How do you bind a surface where exposed hydrophobic side chains sit among aspartates and arginines? Covering the greasy part also strips water from nearby charges, and that costs energy unless they find new partners. This is the problem posed by a CDC48 N-terminal subdomain-containing protein from flowering plants (Mesangiospermae), paired here with a 125-residue nanobody. Nothing below comes from a binding experiment; every structure and outcome is predicted.

The target sequence, possibly one domain of a longer protein: MANQAESFDSKGTKHDFNTVILERKKAPNRLIVDEAINGDNSVVTLHPETMEKLQLFRGDTILIKGKKRKDTIYIALADDTCDEAKIRMNKVVRSNLRVRLGDVVSVH

The starting nanobody: QVQLQESGGGLVQPGGSLRLSCAASGFTVRYATTGWFRQAPGKEREFVAASIALIGITNYADSVKGRFTISTDNAKNTVYLQMNSLNSGDTAVYYCAATFVFIRKRDDESKYDYWGQGTQVTVSS

Computed backbone of the complex, before any changes:
């Protein structure tokens, strides 16, 4: 390991990790894409605590903004199997939004 | 106003079949976790079957697997329990239950927020 110029907290690693954390803290409506269990093409699911933080009720219609200026409307449902920082969507929804597992989307 | 109304219970001979219905109002069964529980006289209420209709998940108690089928009719907003090959051990009051979260422990009655009043199923020769 020849590049200890940054005293281990290497700015490269810090840059990527801090960028993700900062986006998360400043915009709680930004969620990491996770796999849907066997989902419907018109539905996304969120943890009940995330629904509460975003002031969403089950069955609300929400706008999700993905990559390449793609956005689409989906039904949000509460899902106790979903992590709080994540949003579950099936492959069709991910394709429509031009995102992959692990990408970040914003909910409006 | 959420309501669940069971129907279809009755007297049936051993080996017979019966279909229970649970008509729901005040919510859409497709977007809920729904389940069937039963309670025999003098016994604790026990899990029978559950489903999350939107994503096609079903669960059954071991004692009813292969004999009972849970299903939904979205147009009628109704949950069904088809019971085949009935035996005396199936005699009980059957309850329909629901909650608006897709839950992991679908056999845990404490996870269900809404309950019907029950319908009696009696299996006797």
């Amino acid at each position: 390991m020849a590049n200890q110029a940054e005293s281990f907290d290497s700015k490269g690693t810090k840059h990527d990790f801090n960028t993700v954390i900062l986006e998360r803290k400043k915009a709680p409506n930004r969620l990491i894409v996770d796999e849907a269990i066997n989902g419907d093409n018109s539905v996304v699911t969120l943890h009940p605590e995330t629904m509460e933080k975003l002031q969403l009720f089950r069955g609300d219609t929400i706008l999700i903004k993905g990559k390449k200026r793609k956005d689409t409307i989906y039904i949000a449902l509460a899902d106790d199997t979903c992590d709080e920082a994540k949003i579950r969507m099936n492959k069709v929804v991910r394709s429509n939004l031009r995102v992959r597992l692990g990408d970040v989307v914003s909910v409006h | 106003q959420v309501q669940l109304q069971e129907s279809g219970g009755g007297l049936v001979q051993p080996g017979g079949s019966l279909r229970l219905s649970c008509a729901a109002s005040g919510f859409t069964v497709r977007y809920a976790t729904t389940g069937w529980f039963r309670q025999a006289p003098g016994k604790e209420r026990e899990f029978v079957a559950a489903s999350i209709a939107l994503i096609g998940i079903t669960n059954y108690a071991d004692s009813v697997k292969g004999r009972f089928t849970i299903s939904t009719d979205n147009a009628k907003n109704t949950v069904y329990l088809q019971m085949n090959s009935l035996n005396s051990g199936d005699t009980a009051v059957y309850y329909c239950a629901a909650t608006f979260v897709f839950i992991r422990k679908r056999d845990d009655e404490s996870k269900y927020d809404y309950w019907g009043q029950g319908t009696q199923v009696t299996v006797s020769s």

Numbering runs sequentially along each chain and follows no antibody scheme. The site combines the target's strand residues Val43, Thr45, Ile75, Leu77, Ala78 and Arg88 with loops carrying Asn38, Asp40, Arg58, Asp79 and Asp80. Each candidate is built on and compared with the baseline, meaning the best design so far.

The first candidate changes leucine 54 to valine in CDR2, where the leucine rests against the target's Asp40 and Val43. On this prediction, the variant may well bind less tightly than the baseline. No reliable bound structure emerges, so it is only a guess that the shorter, beta-branched valine fits this surface poorly. Leucine stays.

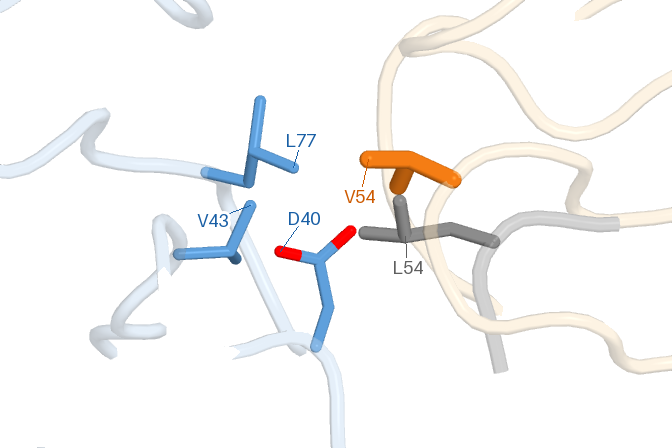
Leucine 54 to valine, with the old side chain in gray, the new one in orange and target residues Asp40, Val43 and Leu77 in blue. Dashes in these pictures mark polar contacts in a single prediction; the discussion ignores those that don't recur across predictions.

Next comes phenylalanine 27 to tyrosine, at a CDR1 position with no lasting contact with the target. Seemingly, predicted affinity is about the same. Tyrosine finds no steady partner either, so its hydroxyl probably has nothing to add, and the baseline is unchanged.

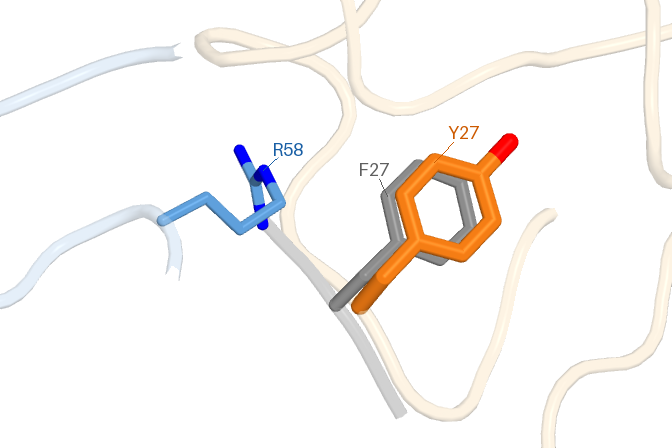
Phenylalanine 27 to tyrosine, shown with the target's Arg58.

In CDR3, arginine 104 to glutamate reverses the charge of a residue that lies against the target's Thr81 and hydrogen bonds to its backbone. The variant should, by prediction, bind about as well as the baseline, and it is not kept. Glutamate still touches Thr81 and makes a backbone hydrogen bond to target Asp80, while binder Ile57 meets target Ile37. Charge seems to matter little here, perhaps because these contacts do not require it.

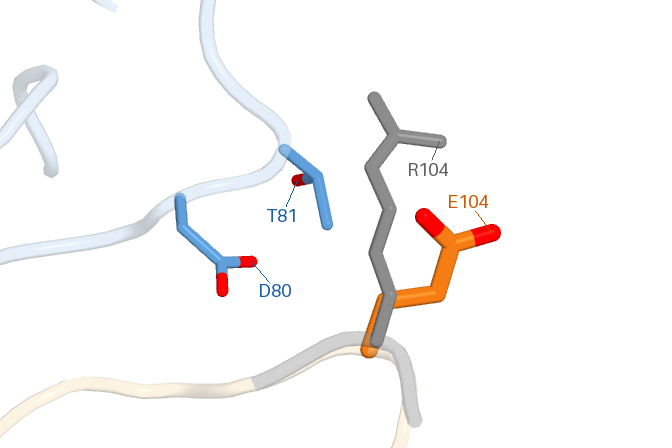
Arginine 104 to glutamate beside the target's Asp80 and Thr81.

The fourth candidate combines leucine 54 to tyrosine with phenylalanine 102 to tyrosine. The leucine touches target Asp40 and Val43, while the phenylalanine, in CDR3, leans on target Leu77 and forms backbone-to-backbone hydrogen bonds with Ala78 and Asp80. The predicted effect on binding is a reduction, and both mutations are dropped. The model cannot place this binder with confidence, so contacts offer no explanation, and either change could be responsible.

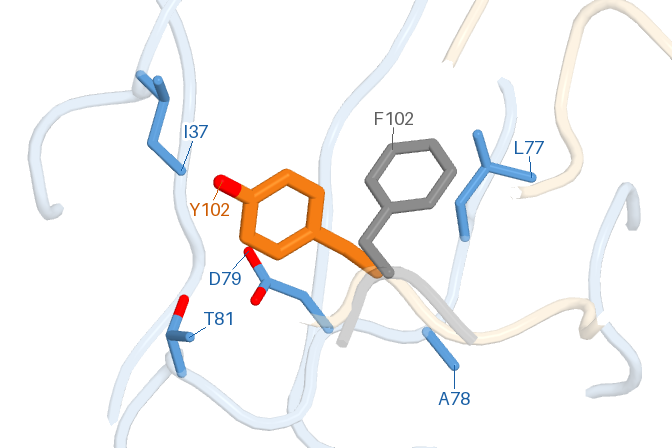
Phenylalanine 102 to tyrosine among target residues Ile37, Leu77, Ala78, Asp79 and Thr81.

Isoleucine 55 to arginine replaces a CDR2 side chain that sits against the target's Asn38. Carrying it, the binder is predicted to bind far better, and this becomes the baseline. Arginine hydrogen bonds to target Asn38 and Thr45 and forms a salt bridge with Asp79. Binder Tyr31 also gains contact with target Val43, and binder Arg104 a backbone hydrogen bond to target Asp80. The likely advantage is a long side chain whose guanidinium group serves several polar partners, apparently outweighing the nearby positive charge of target Arg88.

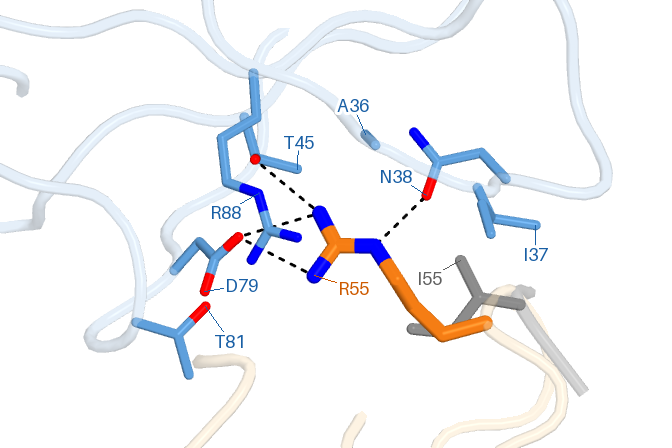
Isoleucine 55 to arginine, with target residues including Asn38, Thr45, Asp79 and Arg88.

The next candidate pairs arginine 55 to lysine, within that polar network, with isoleucine 103 to alanine, at a CDR3 position that only grazes target Asp80. Taken together, they may well leave binding far weaker, according to the model, and neither is kept. Lysine retains the Asp79 salt bridge and remains near Arg88, but loses the hydrogen bonds to Asn38 and Thr45. Alanine still grazes Asp80, and packing shifts elsewhere. Positive charge alone may be insufficient at 55, though the alanine could also account for the loss.

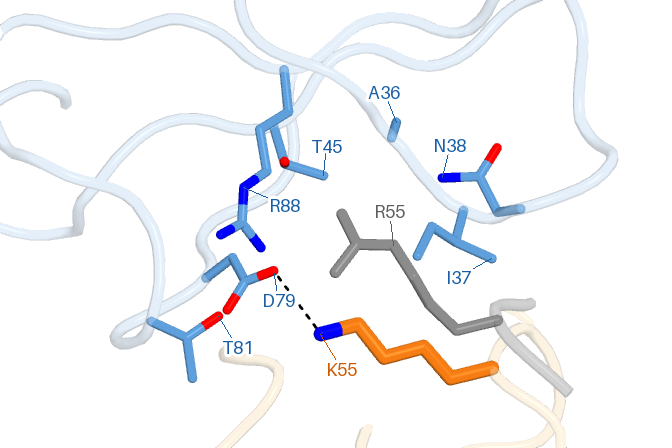
Arginine 55 to lysine near the target's Asn38, Thr45, Asp79 and Arg88.

Phenylalanine 100 to arginine alters a CDR3 residue that lies against the target's Arg58. Predicted affinity appears far lower than the baseline's, so the mutation is discarded. There is no trustworthy pose to inspect, but repulsion between the two arginines is a reasonable suspicion.

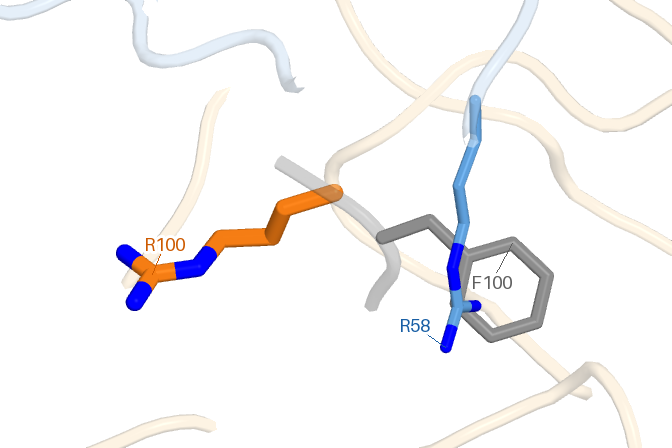
Phenylalanine 100 to arginine, drawn with the target's Arg58.

Phenylalanine 102 to leucine removes a ring that, in the present baseline, touches target Thr45 and Asp79 while its backbone pairs with Ala78 and Asp80. This variant is expected to bind more tightly, and it becomes the baseline. Leucine keeps the backbone bonds and the Asp79 contact but no longer touches Thr45, and binder Leu54 comes away from target Asp40 and Val43. Those losses do not explain a gain; perhaps the smaller side chain is simply easier to accommodate.

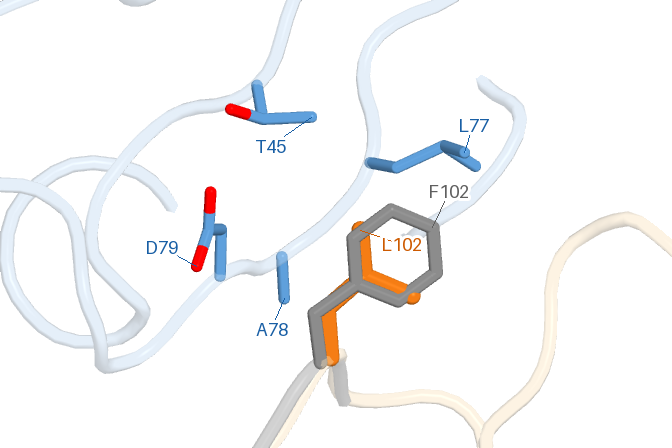
Phenylalanine 102 to leucine with target Thr45, Leu77, Ala78 and Asp79.

In CDR1, tyrosine 31 to histidine changes a residue that hydrogen bonds to target Asp40 and lies across Asp40, Val43 and Leu77. The computed effect on binding is roughly neutral, and tyrosine stays. Histidine keeps only the Leu77 contact. Binder Leu54 regains contact with Asp40 but loses a backbone hydrogen bond to target Gly39, and binder Arg55 loses its bond to target Asn38. Apparently these hydrogen bonds are not all essential.

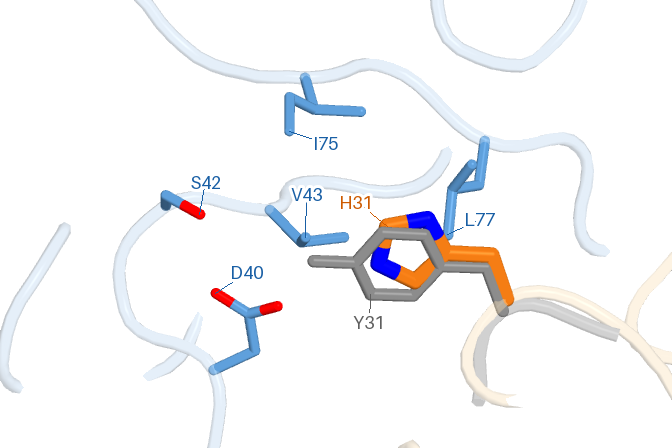
Tyrosine 31 to histidine, with target residues including Asp40, Val43 and Leu77.

Next door, arginine 30 to lysine swaps a side chain that forms a salt bridge with target Asp40 and hydrogen bonds to the backbone of Gly39. With lysine, the binder is predicted to bind much like the baseline, which stands. The Gly39 bond goes, but lysine rests on Asp40 and preserves the salt bridge, which may be all this position contributes.

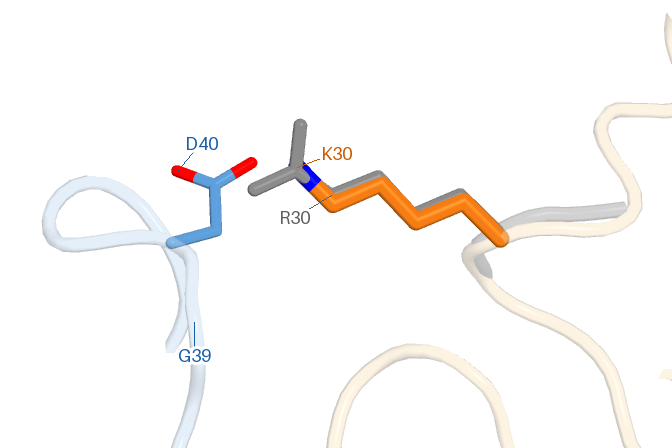
Arginine 30 to lysine beside target Gly39 and Asp40.

Arginine 55 to serine changes the residue linking target Asn38, Thr45 and Asp79. Taken alone, this mutation may well make binding far weaker, going by the prediction, and it is set aside. Serine merely touches Asn38. Binder Leu54 returns to target Asp40 and Val43 but loses its Gly39 bond, and binder Tyr31 loses its bond to Asp40. Although polar, serine is probably too short to span arginine's partners.

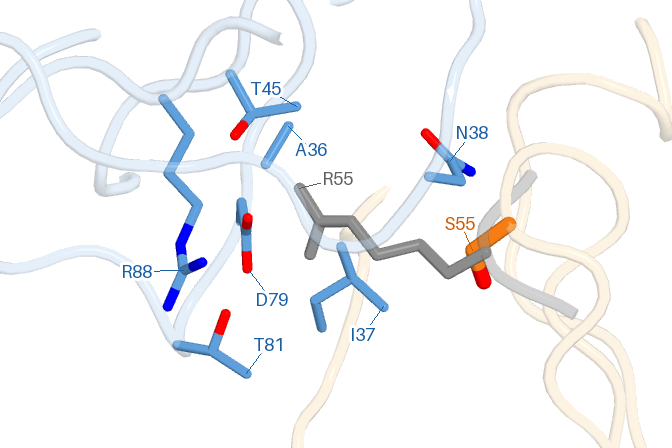
Arginine 55 to serine among the target's Asn38, Thr45, Asp79 and Arg88.

Another candidate joins tyrosine 31 to leucine with arginine 104 to threonine. The tyrosine contacts target Asp40, Val43 and Leu77, and the arginine target Asp80 and Thr81. Seemingly, computed affinity is far lower, and the pair is dropped. Leucine touches only Leu77, while threonine keeps the backbone bond to Asp80 but leaves Thr81. CDR2 also loses contacts with target Asn38 and Gly39. Histidine at 31 sheds many of the same contacts without a predicted penalty, so the cause is unresolved.

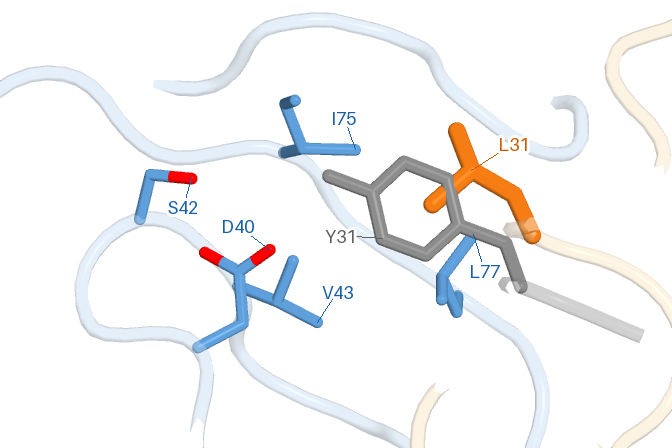
Tyrosine 31 to leucine, shown with target Asp40, Val43, Ile75 and Leu77.

Phenylalanine 100 to leucine and valine 101 to threonine come together in CDR3, where the phenylalanine touches target Arg58 and the valine touches Ala78 and Asp79. The variant should bind more tightly, by prediction, and both mutations enter the baseline. Those contacts survive, threonine adds a hydrogen bond to Arg58, and binder Tyr31 reaches target Ile75. Threonine offers a hydroxyl on a valine-like shape, a plausible benefit beside an arginine, but neither mutation is tested alone.

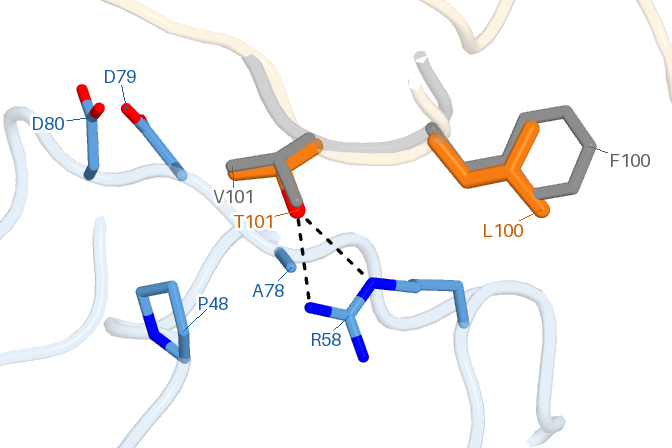
Valine 101 to threonine and phenylalanine 100 to leucine, with target residues including Arg58, Ala78 and Asp79.

Isoleucine 103 to glycine removes a side chain that now rests on target Asp80. The predicted effect is a large reduction in binding, so isoleucine stays. Glycine only brushes target Asp79 and Thr81, binder Thr101 shifts from Asp79 to Asp80, and CDR2 loses hydrogen bonds to target Gly39 and Thr45. A bulky, beta-branched residue may hold CDR3 in shape where glycine lets it move. That is further reason not to blame lysine alone in the earlier pairing with alanine 103.

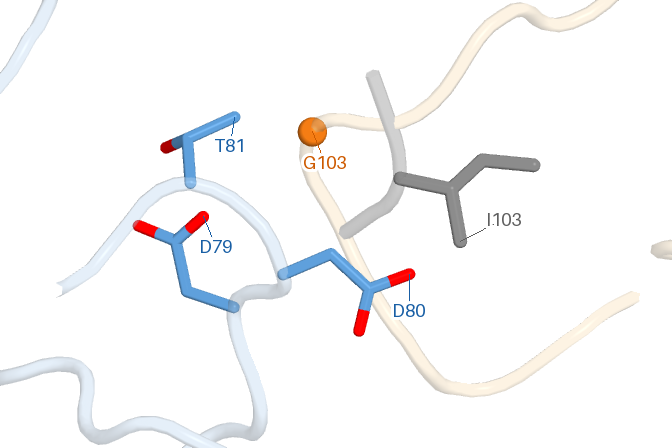
Isoleucine 103 to glycine alongside target Asp79, Asp80 and Thr81.

Tyrosine 31 to tryptophan is next combined with arginine 55 to aspartate. In this baseline the tyrosine bonds to target Asp40 and covers Val43, Ile75 and Leu77, while the arginine engages target Thr45 and Asp79. Carrying both mutations, the binder is predicted to bind worse, and neither is retained. Tryptophan keeps only Ile75 and Leu77, aspartate forms a salt bridge with target Arg88, and binder Thr101 loses its bond to target Arg58. The new bridge may partly offset the lost one, though the two mutations' effects cannot be separated.

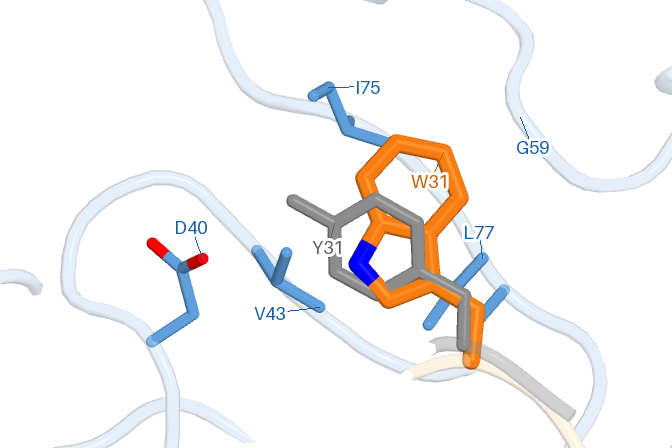
Tyrosine 31 to tryptophan near the target's Asp40, Val43, Ile75 and Leu77.

Arginine 55 to tyrosine puts an aromatic residue in place of the partner of target Thr45 and Asp79. On its own, the modelled variant may well bind less tightly, and arginine stays. Tyrosine hydrogen bonds to both partners, lies against target Arg88 and makes a backbone hydrogen bond to Asn38. However, the salt bridge is gone, binder Leu54 loses target Asn38 and Gly39, and binder Tyr31 leaves target Ile75. Reach and hydrogen bonding seem to replace only part of what arginine supplies.

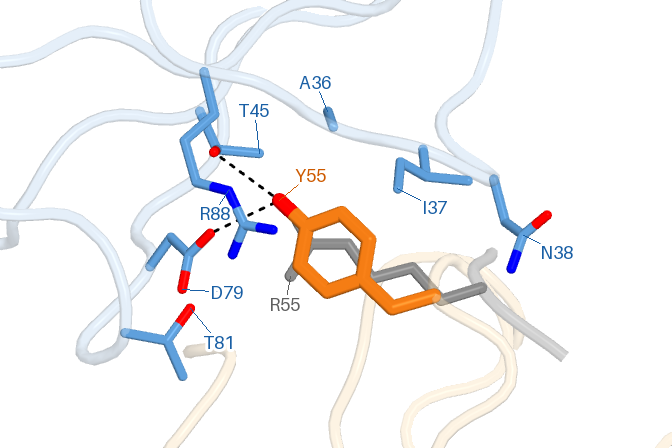
Arginine 55 to tyrosine with target Asn38, Thr45, Asp79 and Arg88.

Leucine 100 to isoleucine is paired with leucine 102 to phenylalanine, changing the residues against target Arg58 and Asp79 respectively. Predicted affinity appears far lower, and both leucines stay. Isoleucine keeps the Arg58 contact and adds a backbone hydrogen bond to it. Phenylalanine preserves the old contacts and adds target Thr45, while binder Thr101 loses Asp79. The contacts hardly explain so large a drop. It agrees with the earlier preference for leucine at 102, but isoleucine may contribute too.

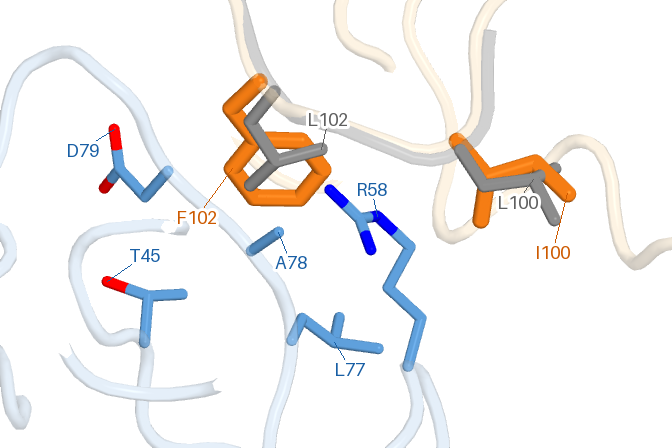
Leucine 102 to phenylalanine and leucine 100 to isoleucine, with target residues including Thr45, Arg58 and Asp79.

Tyrosine 31 to phenylalanine comes with leucine 102 to isoleucine. The tyrosine bonds to target Asp40 and covers Val43, Ile75 and Leu77, and the leucine lies along target Ala78 to Asp80. This variant is expected to bind far less tightly and is not adopted. Phenylalanine loses Asp40 and Ile75, and binder Leu54 loses its bond to target Gly39, while isoleucine keeps leucine's contacts. The missing hydroxyl or the new branching beside the paired backbone could matter, although the histidine result argues against the Asp40 bond being the whole story.

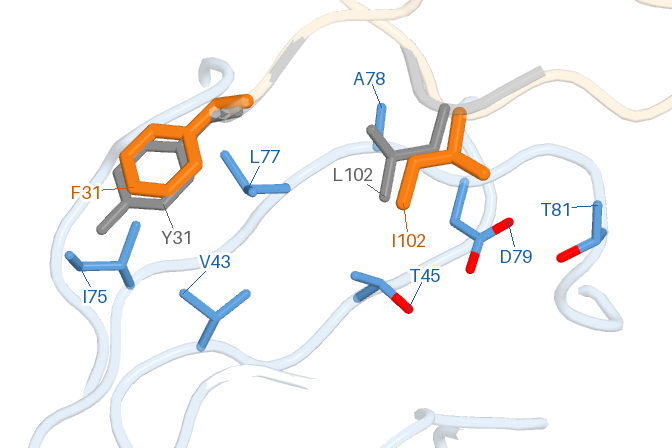
Leucine 102 to isoleucine and tyrosine 31 to phenylalanine, with target residues including Val43, Ile75, Leu77 and Asp79.

Arginine 55 to glycine takes away the side chain bonded to target Thr45 and Asp79. Judged against the baseline, the computed effect is a large reduction in binding, so arginine remains. Glycine makes only glancing contact with target Asn38, and binder Leu54 loses its backbone bond to target Gly39. Lost polar contacts are the likely cause, perhaps compounded by a looser CDR2.

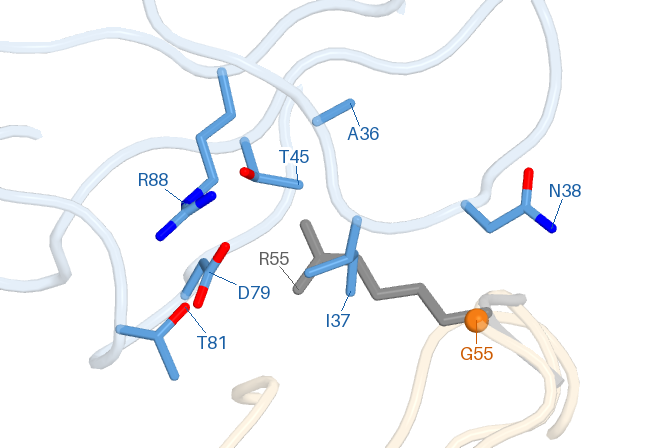
Arginine 55 to glycine, shown with the target's Asn38, Thr45, Asp79 and Arg88.

The best design overall carries isoleucine 55 to arginine, phenylalanine 100 to leucine, valine 101 to threonine and phenylalanine 102 to leucine. It is predicted to bind far better than the starting nanobody, with a confidently modelled interface.

Its sequence: QVQLQESGGGLVQPGGSLRLSCAASGFTVRYATTGWFRQAPGKEREFVAASIALRGITNYADSVKGRFTISTDNAKNTVYLQMNSLNSGDTAVYYCAATLTLIRKRDDESKYDYWGQGTQVTVSS

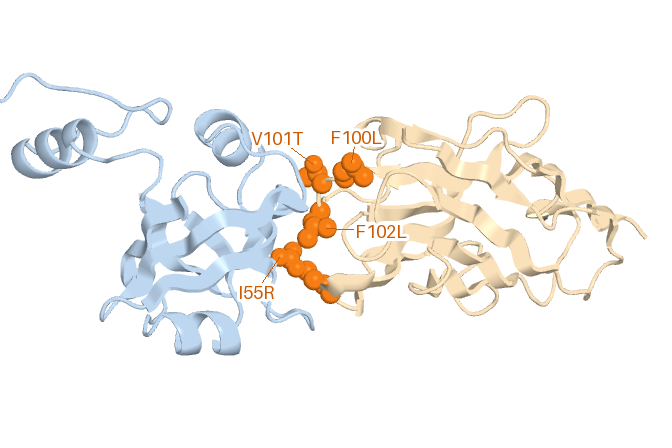
The whole final complex, with the target in pale blue, the binder in pale orange and the side chains that differ from the start as orange spheres.

For this target, the predictions most clearly favor arginine at binder position 55, long enough to hydrogen bond to target Thr45 while pairing with Asp79. In CDR3 they favor leucine at 102, with its backbone bonded to target Ala78 and Asp80, a substantial side chain such as isoleucine at 103, and the combination of Leu100 and Thr101 against target Arg58. Binder Tyr31 covers the target's hydrophobic Val43, Ile75 and Leu77, with histidine tolerated in an earlier baseline, and binder Leu54 sits along target Asn38 and Gly39.

There appears to be latitude for tyrosine at binder position 27, lysine at 30 and glutamate at 104. The predictions disfavor very short side chains at 55 and, less strongly, tyrosine there, along with glycine at 103, arginine at 100, phenylalanine at 102 and valine at 54. Overall, they favor side chains that reach the target's polar groups and fit comfortably around the backbone pairing, even where a bulkier residue would touch more of the surface.